Biochemist: The target is a NUDIX hydrolase from Actinomycetes: MATPDFVRELRTQVGSQLLFLPGVTALVFDDRGRLLLNRRSDTGNWAVLGGIVEPGEQPADAAAREVLEETGVRVAVERLVAVLTSEEVNYPNGDLAQFLSVVFRCRAVSGEARVADDESLEVGWFALDALPKLSERSLAVIACAAGDGPAWFRAPLS

The starting design is an 83-residue minibinder: NEELVEELAEILLDLVEDEEHPDAQSLAISFLDFFGVDLSSASSSEETYAILYNFARDDLAGDPGFLRFFVLFMRNVRRRARQ

Predicted complex (target, then binder):
Amino acid sequence: MATPDFVRELRTQVGSQLLFLPGVTALVFDDRGRLLLNRRSDTGNWAVLGGIVEPGEQPADAAAREVLEETGVRVAVERLVAVLTSEEVNYPNGDLAQFLSVVFRCRAVSGEARVADDESLEVGWFALDALPKLSERSLAVIACAAGDGPAWFRAPLS
Amino acid sequence: NEELVEELAEILLDLVEDEEHPDAQSLAISFLDFFGVDLSSASSSEETYAILYNFARDDLAGDPGFLRFFVLFMRNVRRRARQ
């Protein structure tokens, strides 16, 4: 995930302390129902696409922008799938972050999926029955995207 | 839809109680926790099954695509654990 300028500036002021940031996840499907994933440069792991919403940017625009920047694929953002707070992320450089994550289902419209920036080692399309190892959170939101119901959120604690 | 609800509840029960395959067990428990399913009040397999059945019926069955994906995914988790 490319570090936006506003985050970089914050880090010069606060160092590695936990930042709570606005994030998006883009679950991008092709016309065969395959899911677009990238293998991240920072972890070496396969992951769903996403990134940080920048100041002045709407979440759906951020989702489309991040997919285009990282893979070269242009998407139609079809619907909101889920809203959740992510687990804390401990980056290799010691930075801590946690995200308010807005999750969208997207449809690939044009472009050939490829590594389009230095944040990915690989990019690829995966059938839902042959996904690589992914986090439980990623699998859960993929499950939400497979349906057509309303956006999922966890009921509040009682 | 009723048959998938029953099947999902049975698969999830098998996985959460399967101490012989702890990776598959942990994945199932974490998945249920993500969806807010609290098993801590159950004191028997019958109570656990009831909770899982109600989750599948009340939270998933209204969206057949979601229910079908969840069933297929959990079948695959169980199958791989036993291989």
């Amino acid at each position: 995930m490319a570090t936006p300028d506003f985050v970089r500036e914050l880090r010069t002021q606060v160092g590695s302390q936990l930042l709570f940031l606005p994030g998006v996840t883009a679950l991008v499907f092709d016309d065969r129902g395959r899911l677009l994933l990238n293998r991240r440069s920072d972890t070496g792991n396969w992951a769903v696409l996403g990134g940080i919403v920048e100041p002045g940017e709407q979440p759906a625009d951020a989702a489309a922008r991040e997919v285009l920047e990282e893979t070269g694929v242009r998407v139609a953002v079809e619907r909101l799938v889920a809203v959740l707070t992510s687990e804390e992320v401990n980056y290799p450089n010691g930075d801590l972050a946690q995200f308010l994550s807005v999750v969208f289902r997207c449809r690939a419209v044009s472009g050939e999926a490829r590594v389009a920036d230095d944040e990915s080692l690989e990019v690829g399309w995966f059938a839902l029955d042959a996904l690589p190892k992914l986090s439980e959170r990623s699998l859960a939101v993929i499950a939400c995207a497979a349906g057509d119901g309303p956006a999922w959120f966890r009921a509040p604690l009682s | 839809n009723e048959e998938l609800v029953e099947e999902l509840a049975e698969i999830l029960l098998d996985l959460v109680e399967d101490e012989e395959h702890p990776d598959a067990q942990s994945l199932a428990i974490s998945f249920l926790d993500f969806f807010g399913v609290d098993l801590s009040s159950a004191s028997s397999s019958e109570e656990t099954y009831a909770i899982l059945y109600n989750f599948a019926r009340d939270d998933l069955a209204g969206d057949p695509g979601f229910l079908r994906f969840f069933v297929l995914f959990m079948r695959n988790v169980r199958r791989r654990a036993r291989q």

Where do they meet?

Structural biologist: Binder helices 2 and 4 lie against the target helix running through Glu136 to Ala146, and the site extends to nearby residues such as Leu84, Trp152 and Arg154. All structures and outcomes here are computed, with no experiment behind them.

Biochemist: The first trial is F34V, in helix 2. What does it change?

Structural biologist: Phe34 nestles among the target's Leu84, Arg137, Ala140 and Trp152. With valine, predicted affinity falls. Its contacts are uncertain, but it is probably too short to span that patch.

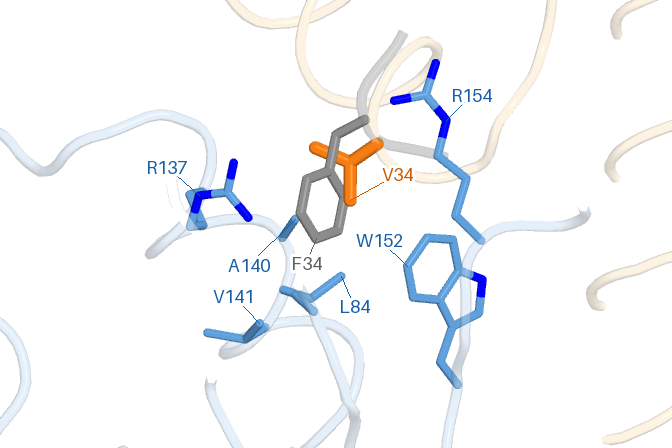
F34V beside target Leu84, Arg137, Ala140 and Trp152, with the old side chain gray, the new one orange and target residues blue. Only one of the repeated predictions is pictured each time, with dashes for its possible hydrogen bonds; some don't hold up in repeat predictions, and the text doesn't count them.

Biochemist: And F31W, one turn earlier?

Structural biologist: Phe31 rests on target Leu139 and Ala140. The replacement is expected to hurt. Tryptophan cannot be placed reliably, though its larger ring may crowd the target helix.

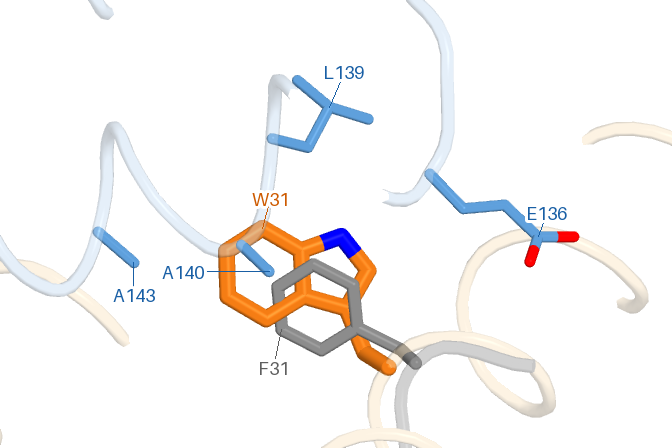
F31W with target Glu136, Leu139, Ala140 and Ala143.

Biochemist: What about E20D?

Structural biologist: Glu20 sits in a binder loop without lasting target contact. Predicted affinity hardly moves. The variant's pose is unsettled, but keeping the charge away from the interface plausibly disturbs little.

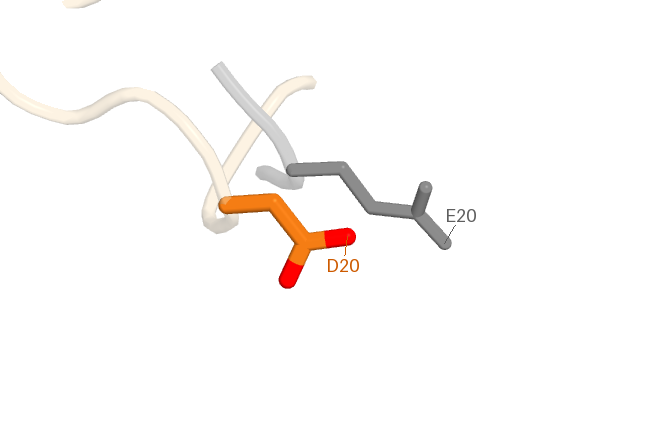
E20D, with no target residue near enough to draw.

Biochemist: How does D33E fare?

Structural biologist: Asp33, in helix 2, makes a backbone hydrogen bond with target Arg154. Glutamate scores about the same. Whether the bond survives is unclear, but the extra length seems tolerated.

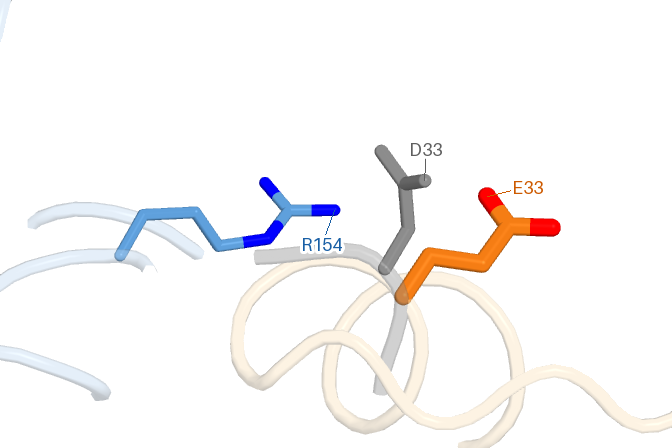
D33E beside target Arg154.

Biochemist: And G36E, in the loop after that helix?

Structural biologist: Gly36 only grazes target Arg154. The variant is predicted to bind more weakly. No dependable structure shows a salt bridge, and the loop may need glycine's backbone freedom.

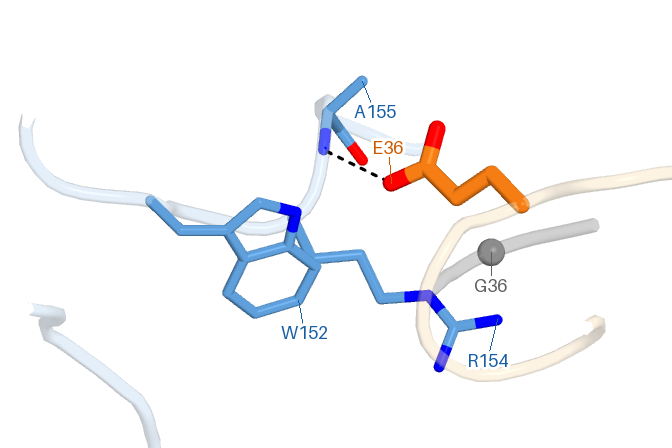
G36E near target Trp152, Arg154 and Ala155.

Biochemist: What does F66V do in helix 4?

Structural biologist: Phe66 lies against target Ala143 and Cys144. Valine leaves predicted affinity essentially level. Its placement is uncertain, but the result suggests the ring contributes little overall.

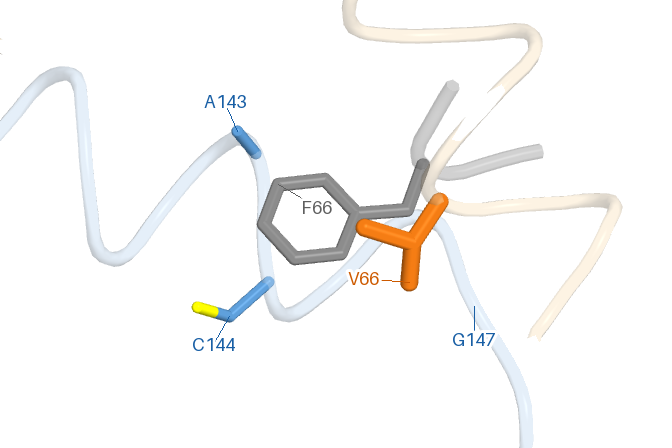
F66V with target Ala143, Cys144 and Gly147.

Biochemist: Back in helix 2, what about D33W?

Structural biologist: This puts a large aromatic where Asp33 bonds with target Arg154. It is inferior by the score. There is no trustworthy pose, so I can only suggest that bulk suits this polar edge poorly.

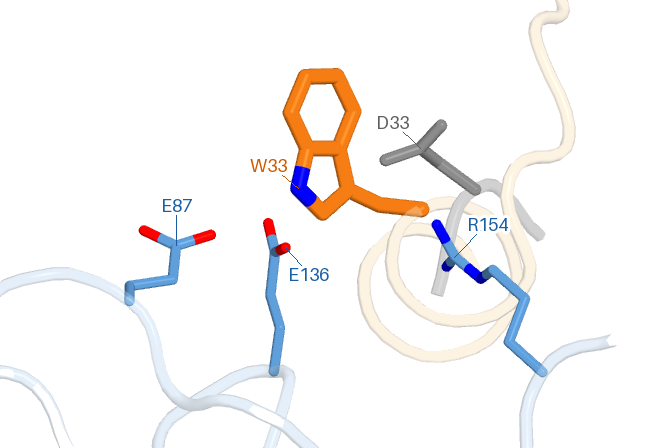
D33W near target Glu87, Glu136 and Arg154.

Biochemist: And D33S?

Structural biologist: That same partner of target Arg154 becomes small and neutral. Predicted binding is about unchanged. Serine holds no steady target contact, so the hydrogen bond appears dispensable. The starting sequence remains the best design so far.

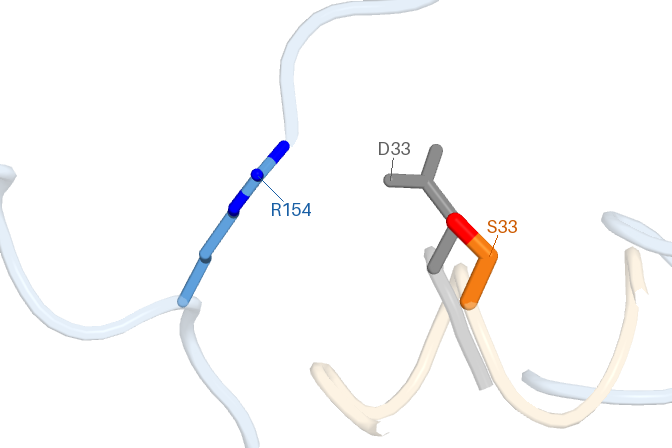
D33S beside target Arg154.

Biochemist: What happens with F35I?

Structural biologist: Phe35, also in helix 2, contacts target Ala140, Cys144 and Trp152. Isoleucine is expected to hurt. Its contacts are unresolved, but a branched chain may not reproduce a flat ring's fit.

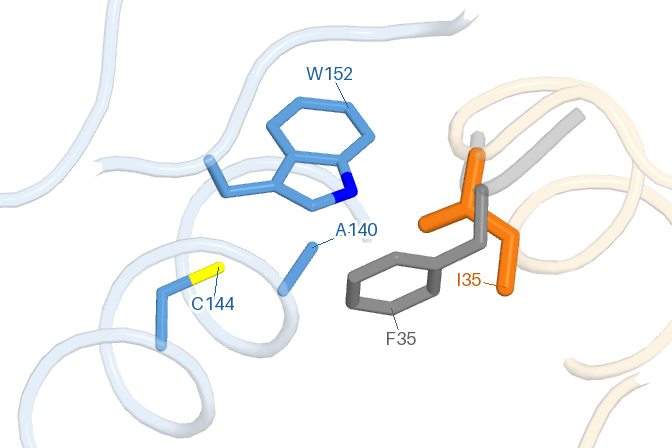
F35I with target Ala140, Cys144 and Trp152.

Biochemist: And F66K?

Structural biologist: A flexible, charged chain replaces the ring on target Ala143 and Cys144. Predicted affinity rises, making this the best design so far. Lys66 just brushes those residues, Ala146 and Gly147, while binder Phe70 gains contact with target Ala143. Lysine may suit a partly exposed rim and let the helix settle differently.

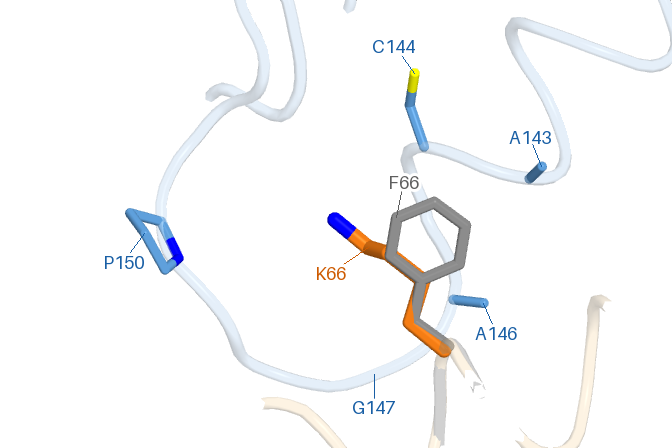
F66K near target Ala143, Cys144, Ala146 and Gly147.

Biochemist: With Lys66 kept, what do F35L and G36Y do together?

Structural biologist: Phe35 sits on target Ala140, Cys144 and Trp152, and Gly36 skims Arg154. Predicted affinity falls sharply, and no reliable arrangement emerges. Losing the ring, restricting the loop or both could be responsible.

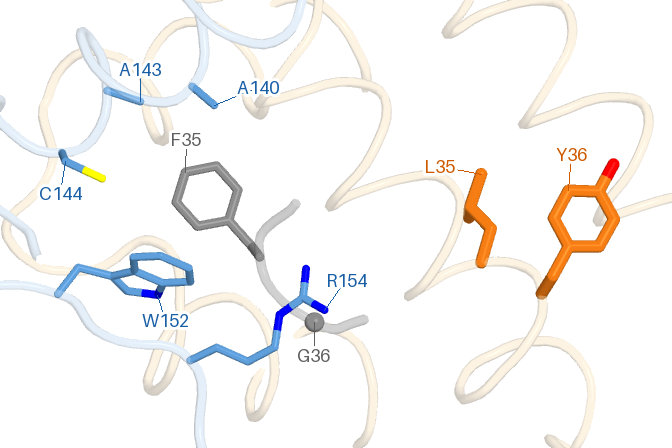
F35L and G36Y laid onto the earlier design's pose, near target Ala140, Cys144, Trp152 and Arg154.

Biochemist: What about F69T, in helix 4?

Structural biologist: Phe69 reaches target Leu128, Ile142, Ala143 and Ala146. The variant is predicted to bind far more tightly, and the replacement is kept. Thr69 retains only the two alanines, but binder Phe31, Asp63 and Lys66 gain packing against target Glu136, Asp148 and Cys144, respectively. The ring may have been propping the surfaces apart despite its own contacts.

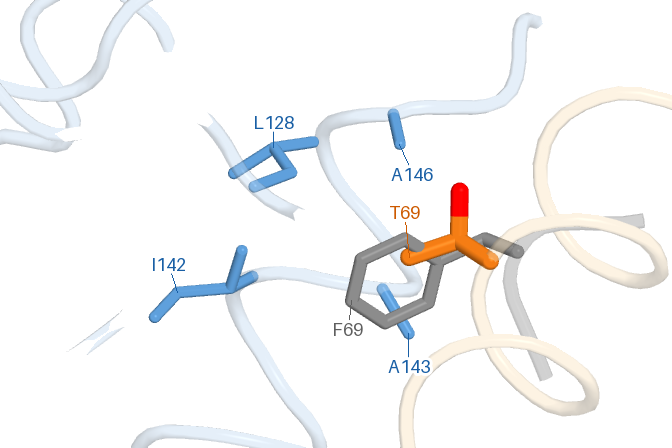
F69T with target Leu128, Ile142, Ala143 and Ala146.

Biochemist: How does F35Y compare with that design?

Structural biologist: It adds a hydroxyl to the ring facing target Ala140, Cys144 and Trp152. By the score, it is inferior. Tyr35 keeps Ala140 and Trp152 and hydrogen-bonds to the Ala140 backbone, but loses Cys144. Accommodating the hydroxyl probably shifts the ring from its preferred seat.

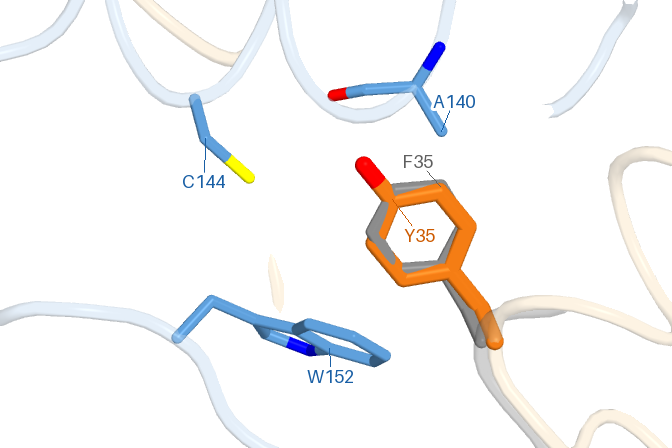
F35Y with target Ala140, Cys144 and Trp152.

Biochemist: And S30G with F73I?

Structural biologist: Ser30, in helix 2, touches target Glu136, while Phe73, in helix 4, now covers Leu131, Leu139, Ile142 and Ala143. The pair is expected to help, and both carry forward. Gly30 scarcely meets Glu136, and Ile73 keeps all but Leu131. Binder Leu27, Phe31 and Asn76 gain target Leu139, Ala143 and Asp129, respectively, although the packing gained with F69T lapses. Smaller side chains may let the helices reseat, but neither replacement can be credited alone.

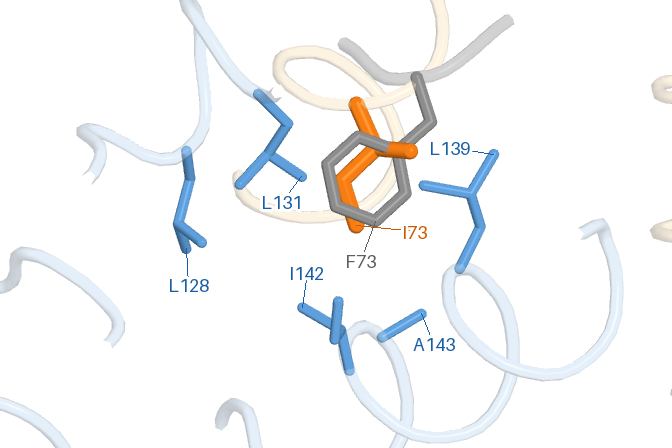
F73I with target Leu131, Leu139, Ile142 and Ala143.

Biochemist: What does F35W do?

Structural biologist: It enlarges the ring lodged against target Ala140, Cys144 and Trp152. Binding is predicted to be much weaker. Trp35 keeps Cys144 and Trp152 but loses Ala140, and binder Ile73 loses target Ile142. The double ring likely fits too poorly to let the rest of the binder sit as before.

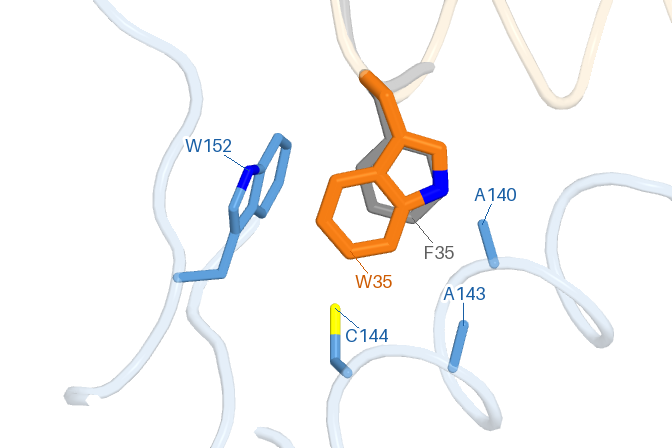
F35W with target Ala140, Ala143, Cys144 and Trp152.

Biochemist: And F70S, in helix 4?

Structural biologist: Phe70 leans on target Ala143. The serine variant is superior by the score and becomes the best design so far. Ser70 hardly reaches Ala143, but binder Lys66 now packs there, Leu27 meets target Ser135, and binder Asp23 forms a salt bridge with target Lys133. Removing bulk again seems to allow a closer fit elsewhere.

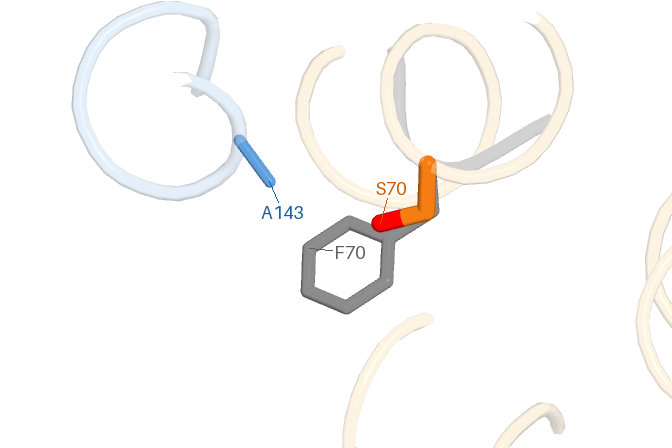
F70S beside target Ala143.

Biochemist: What about F31V with K66R?

Structural biologist: Phe31 covers target Leu139, Ala140 and Ala143, and Lys66 lies along Ala143 and Cys144. Together the replacements lower predicted affinity. Val31 touches only target Glu136 and Leu139. Arg66 packs against Cys144 and hydrogen-bonds to the backbones of target Cys144 and Pro150, but approaches the target's positive Arg79. Binder Thr69 also loses Ala143. Lost packing, charge repulsion or both may outweigh the new bonds.

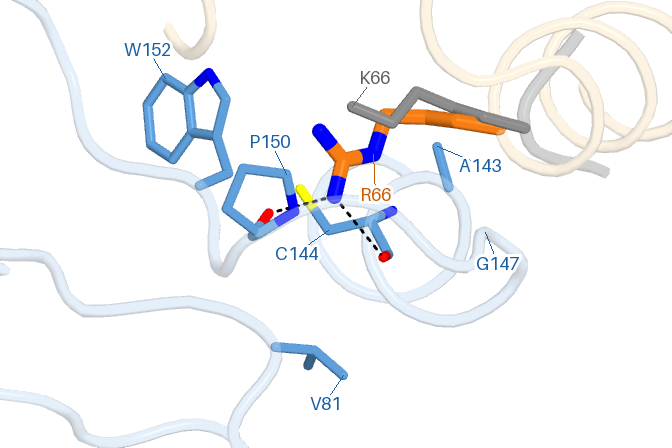
K66R near target Ala143, Cys144, Gly147 and Pro150.

Biochemist: And D63R with L72H?

Structural biologist: Asp63, in a binder loop, rests on target Gly147 and hydrogen-bonds to the backbones of Asp148 and Gly149. Leu72, in helix 4, touches target Asp129. This pair is expected to hurt. His72 keeps that contact, but Arg63 merely grazes target Gly149 and Pro150, and binder Thr69 loses Ala143. The missing hydrogen bonds are a plausible cause, since arginine cannot accept them as aspartate does, though the trial does not separate the replacements.

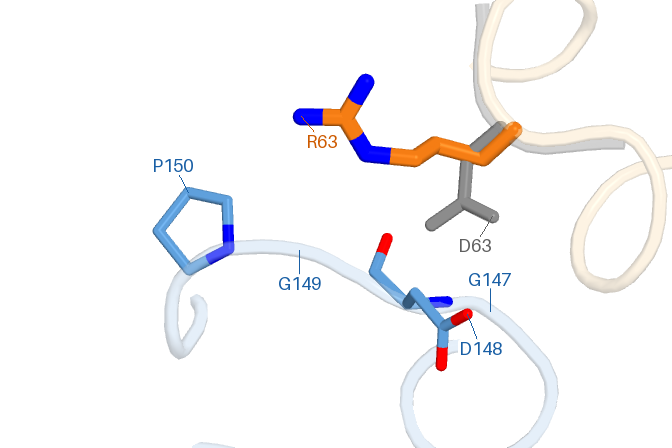
D63R near target Gly147, Asp148, Gly149 and Pro150.

Biochemist: Which design is best overall?

Structural biologist: The one carrying S30G, F66K, F69T, F70S and F73I, which is predicted to bind far more tightly than the start: NEELVEELAEILLDLVEDEEHPDAQSLAIGFLDFFGVDLSSASSSEETYAILYNFARDDLAGDPGKLRTSVLIMRNVRRRARQ

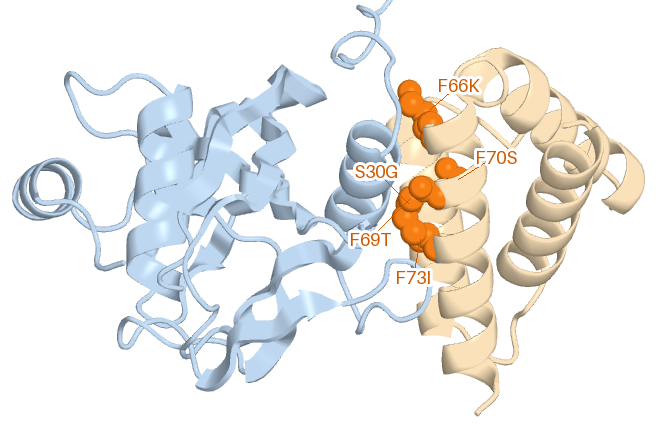
The whole final complex, with the target pale blue, the binder pale orange and side chains that differ from the start as orange spheres.

Biochemist: So what does this target want from a binder?

Structural biologist: The predictions favor phenylalanines at binder positions 31, 34 and 35, covering the hydrophobic patch around target Leu139, Ala140 and Trp152. Position 35 looks particularly exacting, with isoleucine, tyrosine and tryptophan all falling short.

On helix 4, they favor slimmer side chains around target Ala143: lysine at 66, threonine at 69, serine at 70 and, tested only alongside Gly30, isoleucine at 73. At the edges, the favored design has binder Asp63 bonding to the target's loop backbone and Asp23 pairing with target Lys133.

They argue against resizing the three central rings, putting tryptophan at binder position 33 or replacing Gly36, and more tentatively against arginine at 63 or 66. Judge each side chain by how the whole interface fits, because one that touches less can let its neighbours touch more.